# Shaping a nanobody against an AIG2-like domain

The target is a gamma-glutamylcyclotransferase AIG2-like domain-containing protein from Bacteroidota.

Target sequence: MKDLQSMPALIIYGSLAPGESNHSVMDSIKGEWQKAIIKGKLEEGGWGSSLGYHGFILMPKDQAETINCYVLFSDDLTANWDYLDEFEGDGYTRIQTEYELENGEKGTGFIYALKQ

Starting nanobody, numbered sequentially along the chain: QVQLVESGGGLVQPGGSLRLSCAASGFTLSDYHMYWVRQAPGKGPEWLSHMLKKSGATKYTDSVKGRFTISRDNAKNTLYLQMNSLKPDDTAVYYCVANLGARSELQYWGQGTQVTVSS

Co-folded model of the target and the binder:
């Protein structure tokens, strides 16, 4: 059994997710995809936000909502942060937050959050 | 008014080459992430290549890597797809796509250009 929690992790809640419009951007980043949840808020206010995708915002525990997401575990992420940062653009910042996998395992991963 | 117009498609024999053009008007091409997408008869769309707006960095799907090259000419506001070593499986309508905003559903598609690879 591989120890996924020892690998770099990216939490994906938007268009980069499997089955979503920009997932092909992730094709060259080899790794393991797992379904997960995070706690926070999806806020309208990202670039072009009137039509669908929201930005993640950290929230105090008493205001946080459960958000379905994916986590990509990949040793390739380190070489690709600059590419992903440019793709997401300057309306987002890469921060860390806790995720919980479907099997209940918790960990910390990077997420692109809406700049406030 | 944003417009993308593809050209350069046609009939070619297996092993041949084509260069597709995508002329952009109404916006500056290098301000947007650009994609090439194809759709074969009876199949869903297949994203082939991606070019980042500022850096011009590229990525390719495995089925075309090494055979297709995305490029742009900012002076002509035009995106290109050089397609070499064409195979019958490359037969499709080819589209260029502009992503106008991060996380936006605002995608502009060209009309498409037909590529047919047949002996």
């Amino acid at each position: 059994m591989k120890d996924l929690q020892s690998m770099p992790a990216l939490i994906i809640y938007g268009s980069l997710a499997p089955g979503e419009s920009n997932h092909s951007v992730m094709d060259s980043i080899k790794g393991e995809w797992q379904k997960a949840i995070i706690k926070g808020k999806l806020e309208e206010g990202g670039w072009g936000s009137s039509l669908g995708y929201h930005g993640f915002i950290l929230m105090p525990k008493d205001q946080a909502e459960t958000i379905n997401c994916y986590v990509l575990f990949s040793d390739d992420l380190t070489a690709n942060w600059d590419y992903l940062d440019e793709f997401e653009g300057d309306g987002y910042t890469r921060i860390q937050t806790e995720y919980e996998l479907e099997n209940g395992e918790k960990g910390t991963g990077f997420i692109y959050a809406l700049k406030q | 008014q944003v417009q993308l117009v593809e050209s350069g498609g046609g009939l070619v024999q297996p092993g041949g080459s084509l260069r597709l053009s995508c002329a952009a008007s109404g916006f500056t091409l290098s301000d947007y992430h650009m994609y090439w997408v194809r759709q074969a008869p009876g199949k869903g769309p297949e994203w082939l290549s991606h070019m980042l707006k500022k850096s011009g960095a590229t990525k390719y799907t495995d089925s075309v890597k090494g055979r297709f090259t995305i490029s742009r000419d900012n002076a002509k506001n035009t995106l290109y797809l050089q397609m070499n070593s064409l195979k019958p499986d490359d037969t499709a309508v080819y589209y260029c796509v502009a992503n106008l905003g991060a996380r936006s559903e605002l995608q502009y598609w060209g009309q498409g250009t037909q590529v047919t690879v047949s002996s």

Every structure and binding effect here is inferred by computation, not observed.

## The CDR2 and CDR3 loops

Suppose the starting nanobody, our first incumbent, acquires S104H in CDR3: which way does binding move? Probably nowhere, by prediction. Serine grazes the target's G48, while the histidine variant hydrogen-bonds to N22 through its backbone, too little to displace the incumbent.

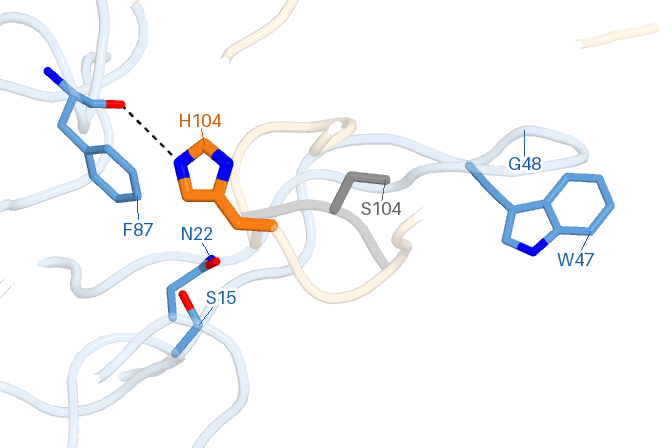
S104H near target N22, W47 and G48, with the old side chain gray, the new one orange and target residues blue. These views use one predicted model apiece and draw its polar contacts as dashes; a bond that most other predictions lack is treated as absent in the text.

Is Y35F/L52D/K54R/E105L a gain, a loss or neutral? A predicted loss, with no reliable docking. Phenylalanine lacks the hydroxyl that bonded to target N22. Aspartate puts a negative charge where leucine lay against target Y83, E86 and F87. Either could hurt, but the round cannot separate them.

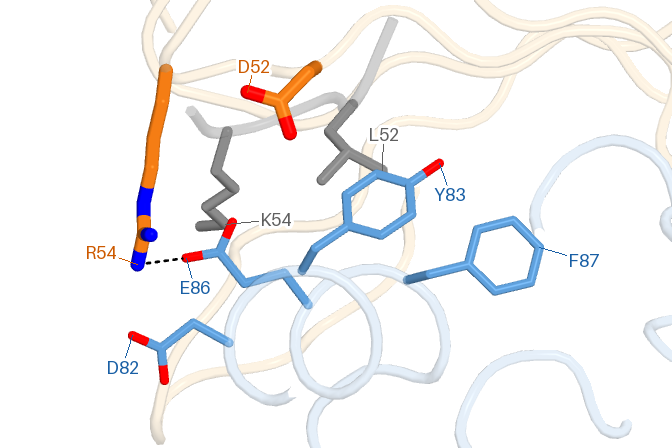
L52D and K54R near target Y83, E86 and F87.

What verdict does H50E/L52F/K53N/E105W deserve? Unfavourable: predicted binding falls, and the pose is uncertain. In CDR2, H50 rests against target V25, Y83 and F87, a largely hydrophobic patch that may suit glutamate poorly.

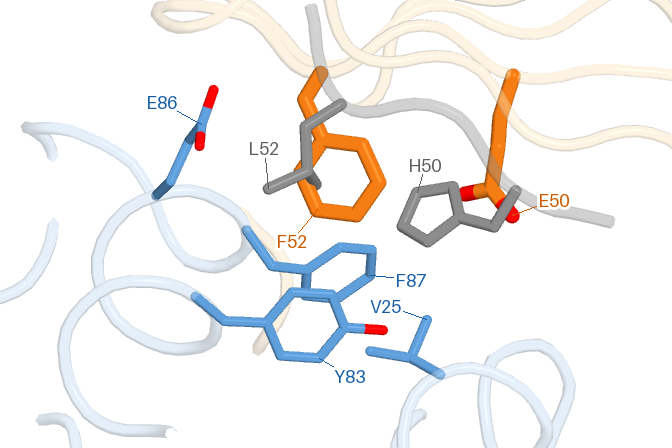
L52F and H50E near target V25, Y83 and F87.

Is Y35Q/H50W/A57W/A102W worth making for tighter binding? Probably not; predicted binding looks unchanged. Position 35 loses its bond to target N22, while W102 reaches N22 and S15 through its backbone and meets H54 and Y92. W50 bonds to target S24, and W57 covers D82 and Y83. Gains and losses may cancel.

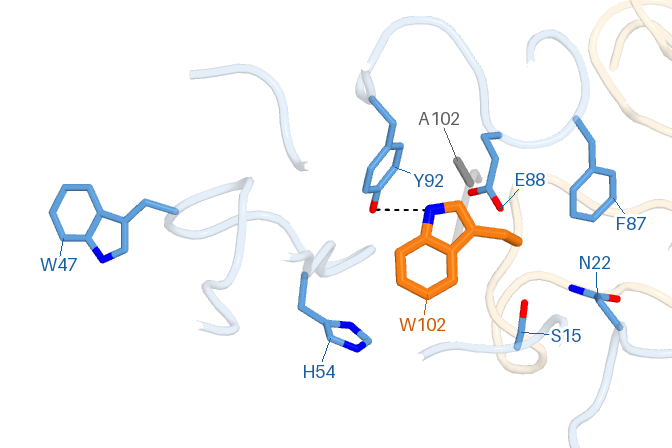
A102W near target S15, N22, H54 and Y92.

Does T58N bind less well than the incumbent? No, about as well in the model. Both CDR2 side chains only brush target Y83, and binder K54's lost backbone bond to E86 costs nothing evident.

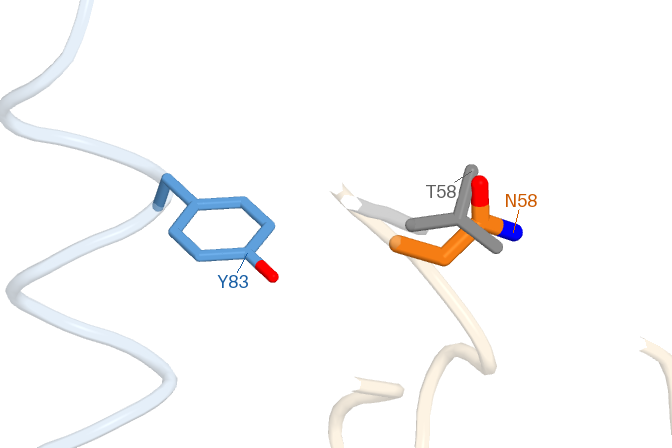
T58N beside target Y83.

## Around the target's Y53 and E86

If the incumbent takes E105P in CDR3, where does binding go? It is expected to stay flat. Glutamate hardly reaches target G52; proline settles against L51 and Y53, and binder R103 gains a hydrogen bond to Y92. These contacts apparently fall short.

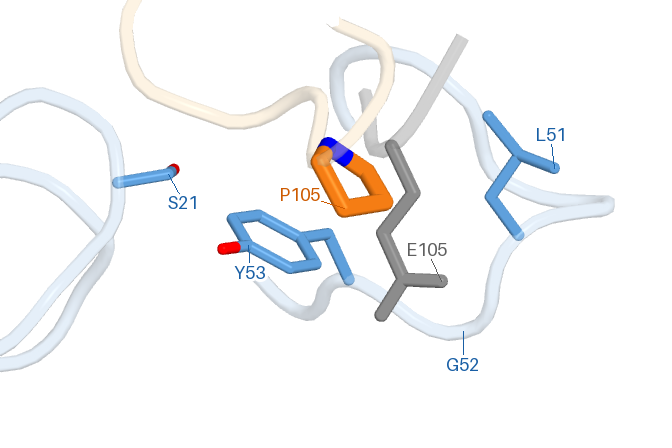
E105P near target L51, G52 and Y53.

Gain, loss or neutral for S55F/K59A/A102G/R103Y? A computed loss, without a trustworthy pose. The mutations remove the S55 hydroxyl that bonds to target E86, the K59 amine that bonds to N80, and the arginine lying along Y53 and Y92. Blame cannot be apportioned.

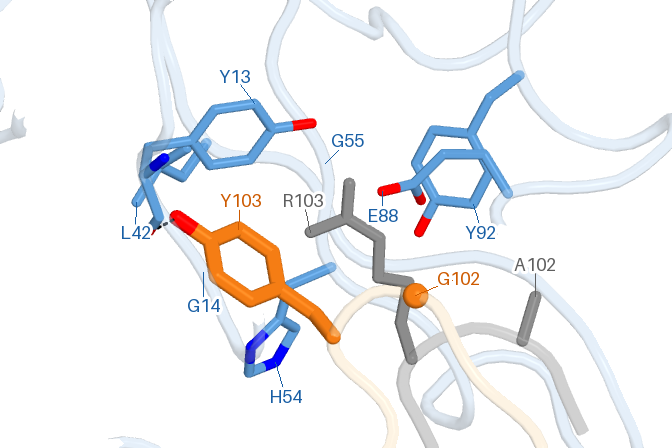
R103Y and A102G near target Y13, E88 and Y92.

How should we judge E105R? Favourably: predicted binding rises, and this becomes the incumbent. Arginine meets target L51 and Y53 as proline did, but adds a salt bridge to E20 and hydrogen bonds to the S49 and L51 backbone. Its reach and positive charge plausibly make the difference. Elsewhere, binder H50 shifts from Y83 to S24.

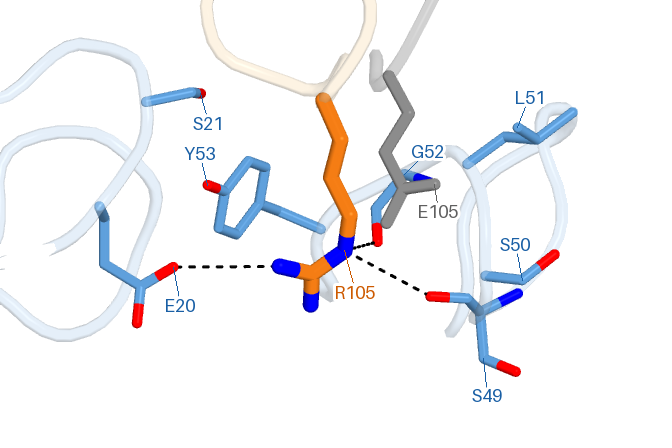
E105R near target E20, S49, L51 and Y53.

Would H50M/L52I/G56P/N99S repay synthesis? No, it is predicted to bind far worse, and its placement is unresolved. Methionine cannot replace H50's hydrogen bond to target S24, serine may be too short for N99's bond to N22, and proline could distort CDR2.

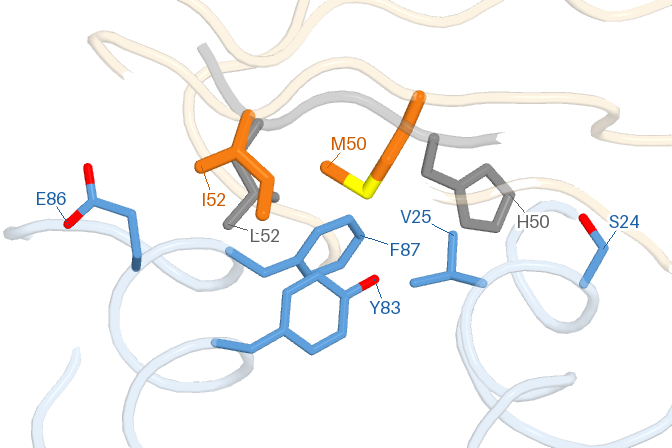
H50M and L52I near target S24, V25 and F87.

Is S55R a weaker binder than the incumbent? No, it is predicted to be stronger, and it takes over. Arginine gives up serine's bonds to target E86 and scarcely contacts it. Instead the binder's backbone bonds to E86 move from K54 to G56 and A57, and S104 bonds to target S21. The benefit seems to come from rearrangement rather than charge pairing.

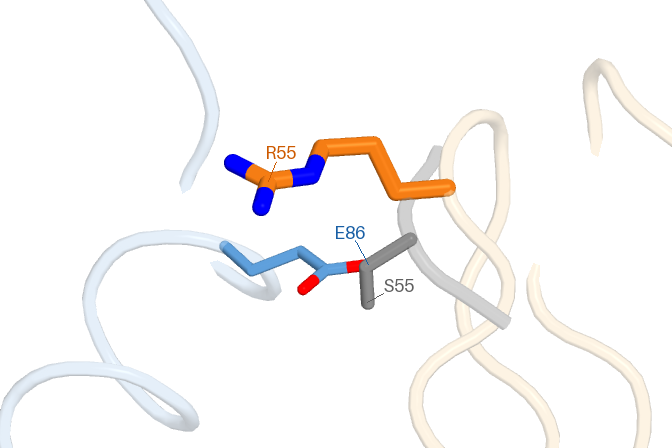
S55R beside target E86.

## The CDR3 flank and the loop edges

Give the incumbent R103M/S104Y/L106K/Q107N: which way now? Sharply downward in the prediction, with no dependable pose. Methionine cannot supply R103's side-chain hydrogen bonds, such as that to target Y92, and lysine puts charge where L106 lay against L51. Both are plausible costs.

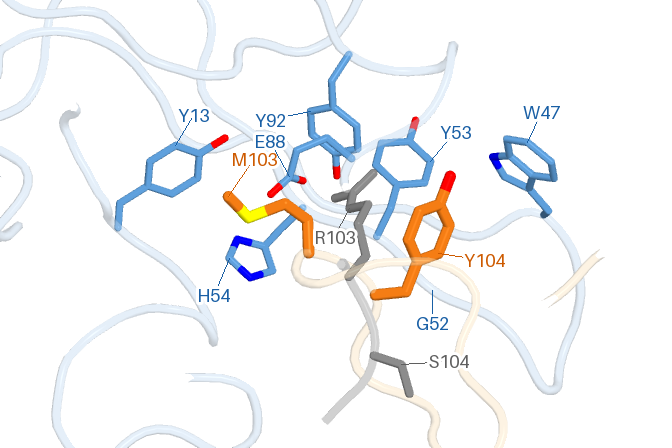
R103M and S104Y near target W47, Y53 and Y92.

Where does Q107F fall: gain, loss or neutral? Neutral, as modelled. Glutamine's hydrogen bond to the target's S21 backbone gives way to ring contact with the same residue, apparently an even trade. The incumbent stays.

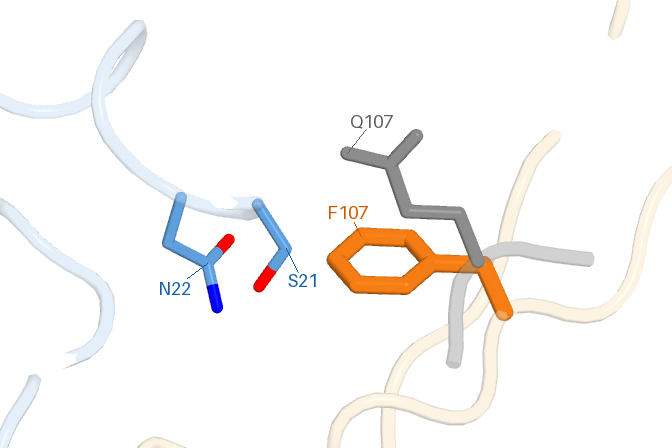
Q107F near target S21 and N22.

And the verdict on T28I in CDR1? Neutral; computed binding is flat. Neither side chain keeps a lasting contact with the target, so added hydrophobicity has nothing to work on.

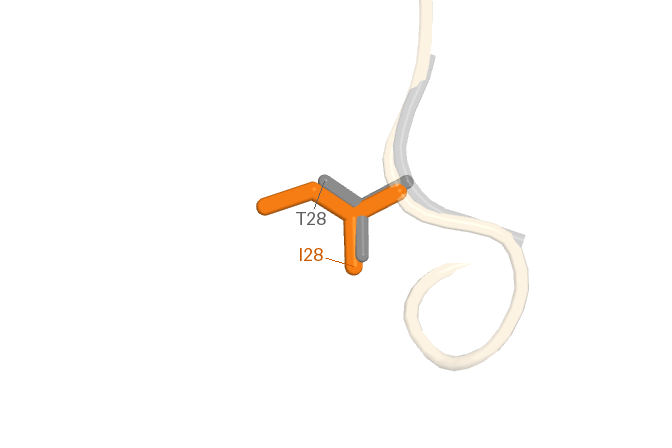
T28I, with no target residue close enough to draw.

Is A57V worth making? No, it is predicted to bind worse. Valine still touches target Y83 and now leans on E86, but the backbone bonds from binder positions 56 and 57 to E86 disappear. The branched side chain may disturb this arrangement of CDR2.

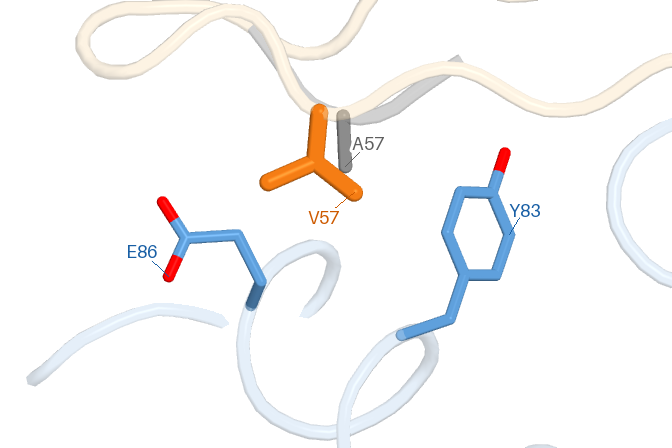
A57V near target Y83 and E86.

## Facing the target's E86 and F87

Does H33F/Y35D/R55S/Q107F bind less well than the incumbent? No, it is predicted to bind better, and it becomes the incumbent. In CDR1, F33 trades histidine's bond to the target's F87 backbone for contact with E86 and F87, while D35 abandons N22 and V25. Restored S55 bonds to E86 again, and F107 covers S21 and N22. Binder N99 gains contact with F87, and K59 bonds to S28. No single mutation earns the credit: Q107F alone was neutral, and serine at 55 previously lost to arginine.

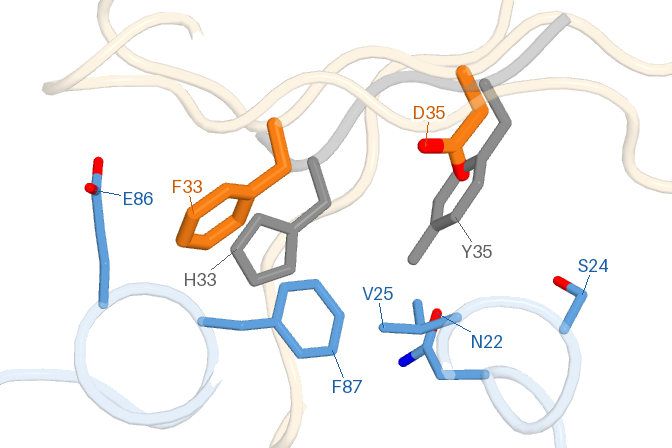
H33F and Y35D near target N22, V25, E86 and F87.

Where would L52N/N99Y/G101S/A102N send binding? Far downward, by prediction, and no convincing complex emerges. Asparagine replaces leucine's hydrophobic contact with target Y83 and F87. The CDR3 mutations enlarge residues lying close to N22, S15 and F87, where crowding is a reasonable suspicion.

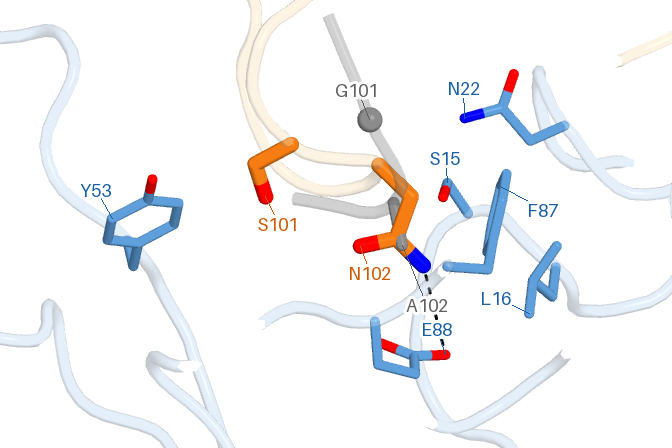
A102N and G101S near target S15, N22 and F87.

Is S55F alone a gain, a loss or neutral? A large predicted loss. Phenylalanine keeps the backbone bond to target E86 but has no hydroxyl for the side-chain bond. Binder F33 and K54 also lose contacts with E86, and K59 releases S28. Since arginine worked here earlier, size alone is an unlikely explanation; this acidic neighbourhood may need a polar residue.

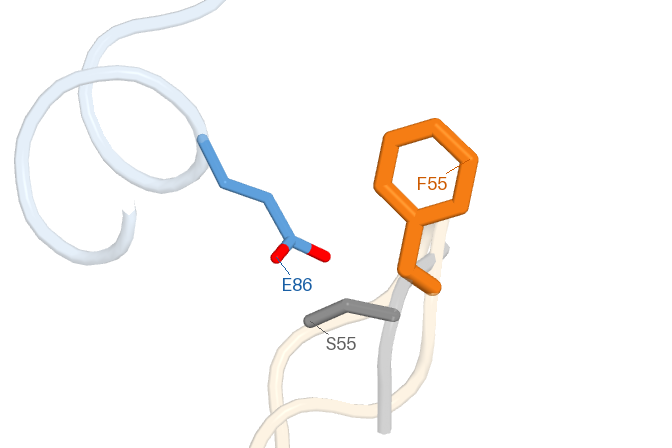
S55F beside target E86.

What verdict for F33H/A57G/R105P/F107T? Strongly unfavourable in the prediction, with the pose left in doubt. The rings against target F87 and S21 are replaced, A57 loses its methyl beside Y83, and proline cannot reproduce R105's hydrogen bonds to G52 and Y53. Their separate costs are unknown.

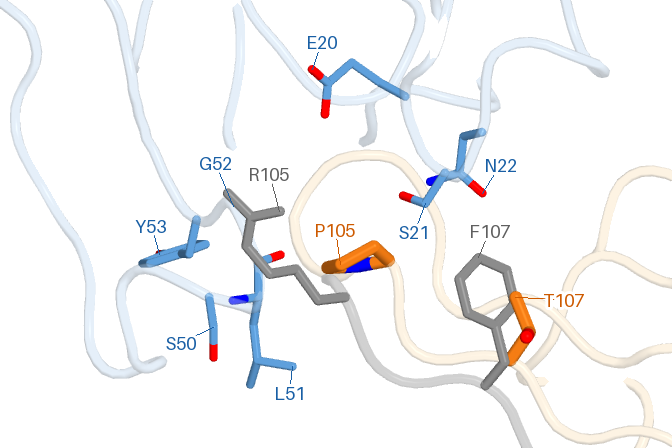
R105P and F107T near target S21, L51 and Y53.

## What the target wants

The best design carries H33F/Y35D/E105R/Q107F, with position 55 back at serine. It is predicted to bind far better than the start, with moderate confidence in its interface.

Its sequence: QVQLVESGGGLVQPGGSLRLSCAASGFTLSDYFMDWVRQAPGKGPEWLSHMLKKSGATKYTDSVKGRFTISRDNAKNTLYLQMNSLKPDDTAVYYCVANLGARSRLFYWGQGTQVTVSS

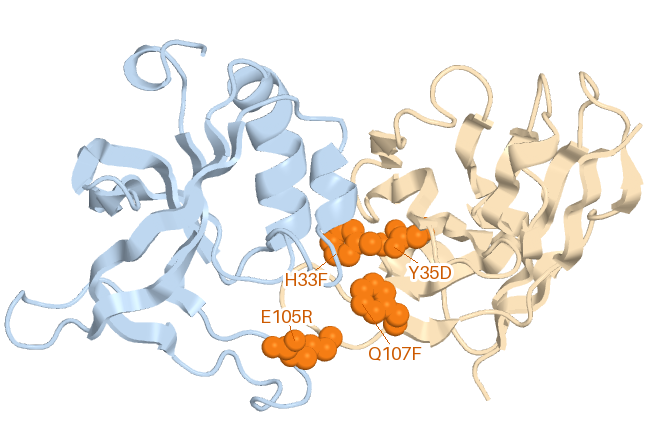
The final complex, target pale blue and binder pale orange, with side chains that differ from the start as orange spheres.

The predictions favour a binder that holds two regions. Around target Y83, E86 and F87, they favour hydrophobic F33 and L52, a small residue at 57 and a polar one at 55, with the CDR2 backbone bonding to E86. Binder H50 and K59 add hydrogen bonds to target S24, S28 and N80, and framework D62 pairs with K30.

In CDR3, they favour arginine at 105 along target L51 to Y53, although its salt bridge to E20 is absent from the final model. Binder R103 pairs with target E88, compact N99, G101 and A102 bond to N22, S15 and F87, and F107 covers S21.

The predictions argue most directly against phenylalanine at 55 and valine at 57. Replacing L52 or R103 also looks risky, though this was only tried alongside other mutations. Extra contact alone is no guarantee: the useful side chains appear to be those that preserve the loops' backbone bonds to the target.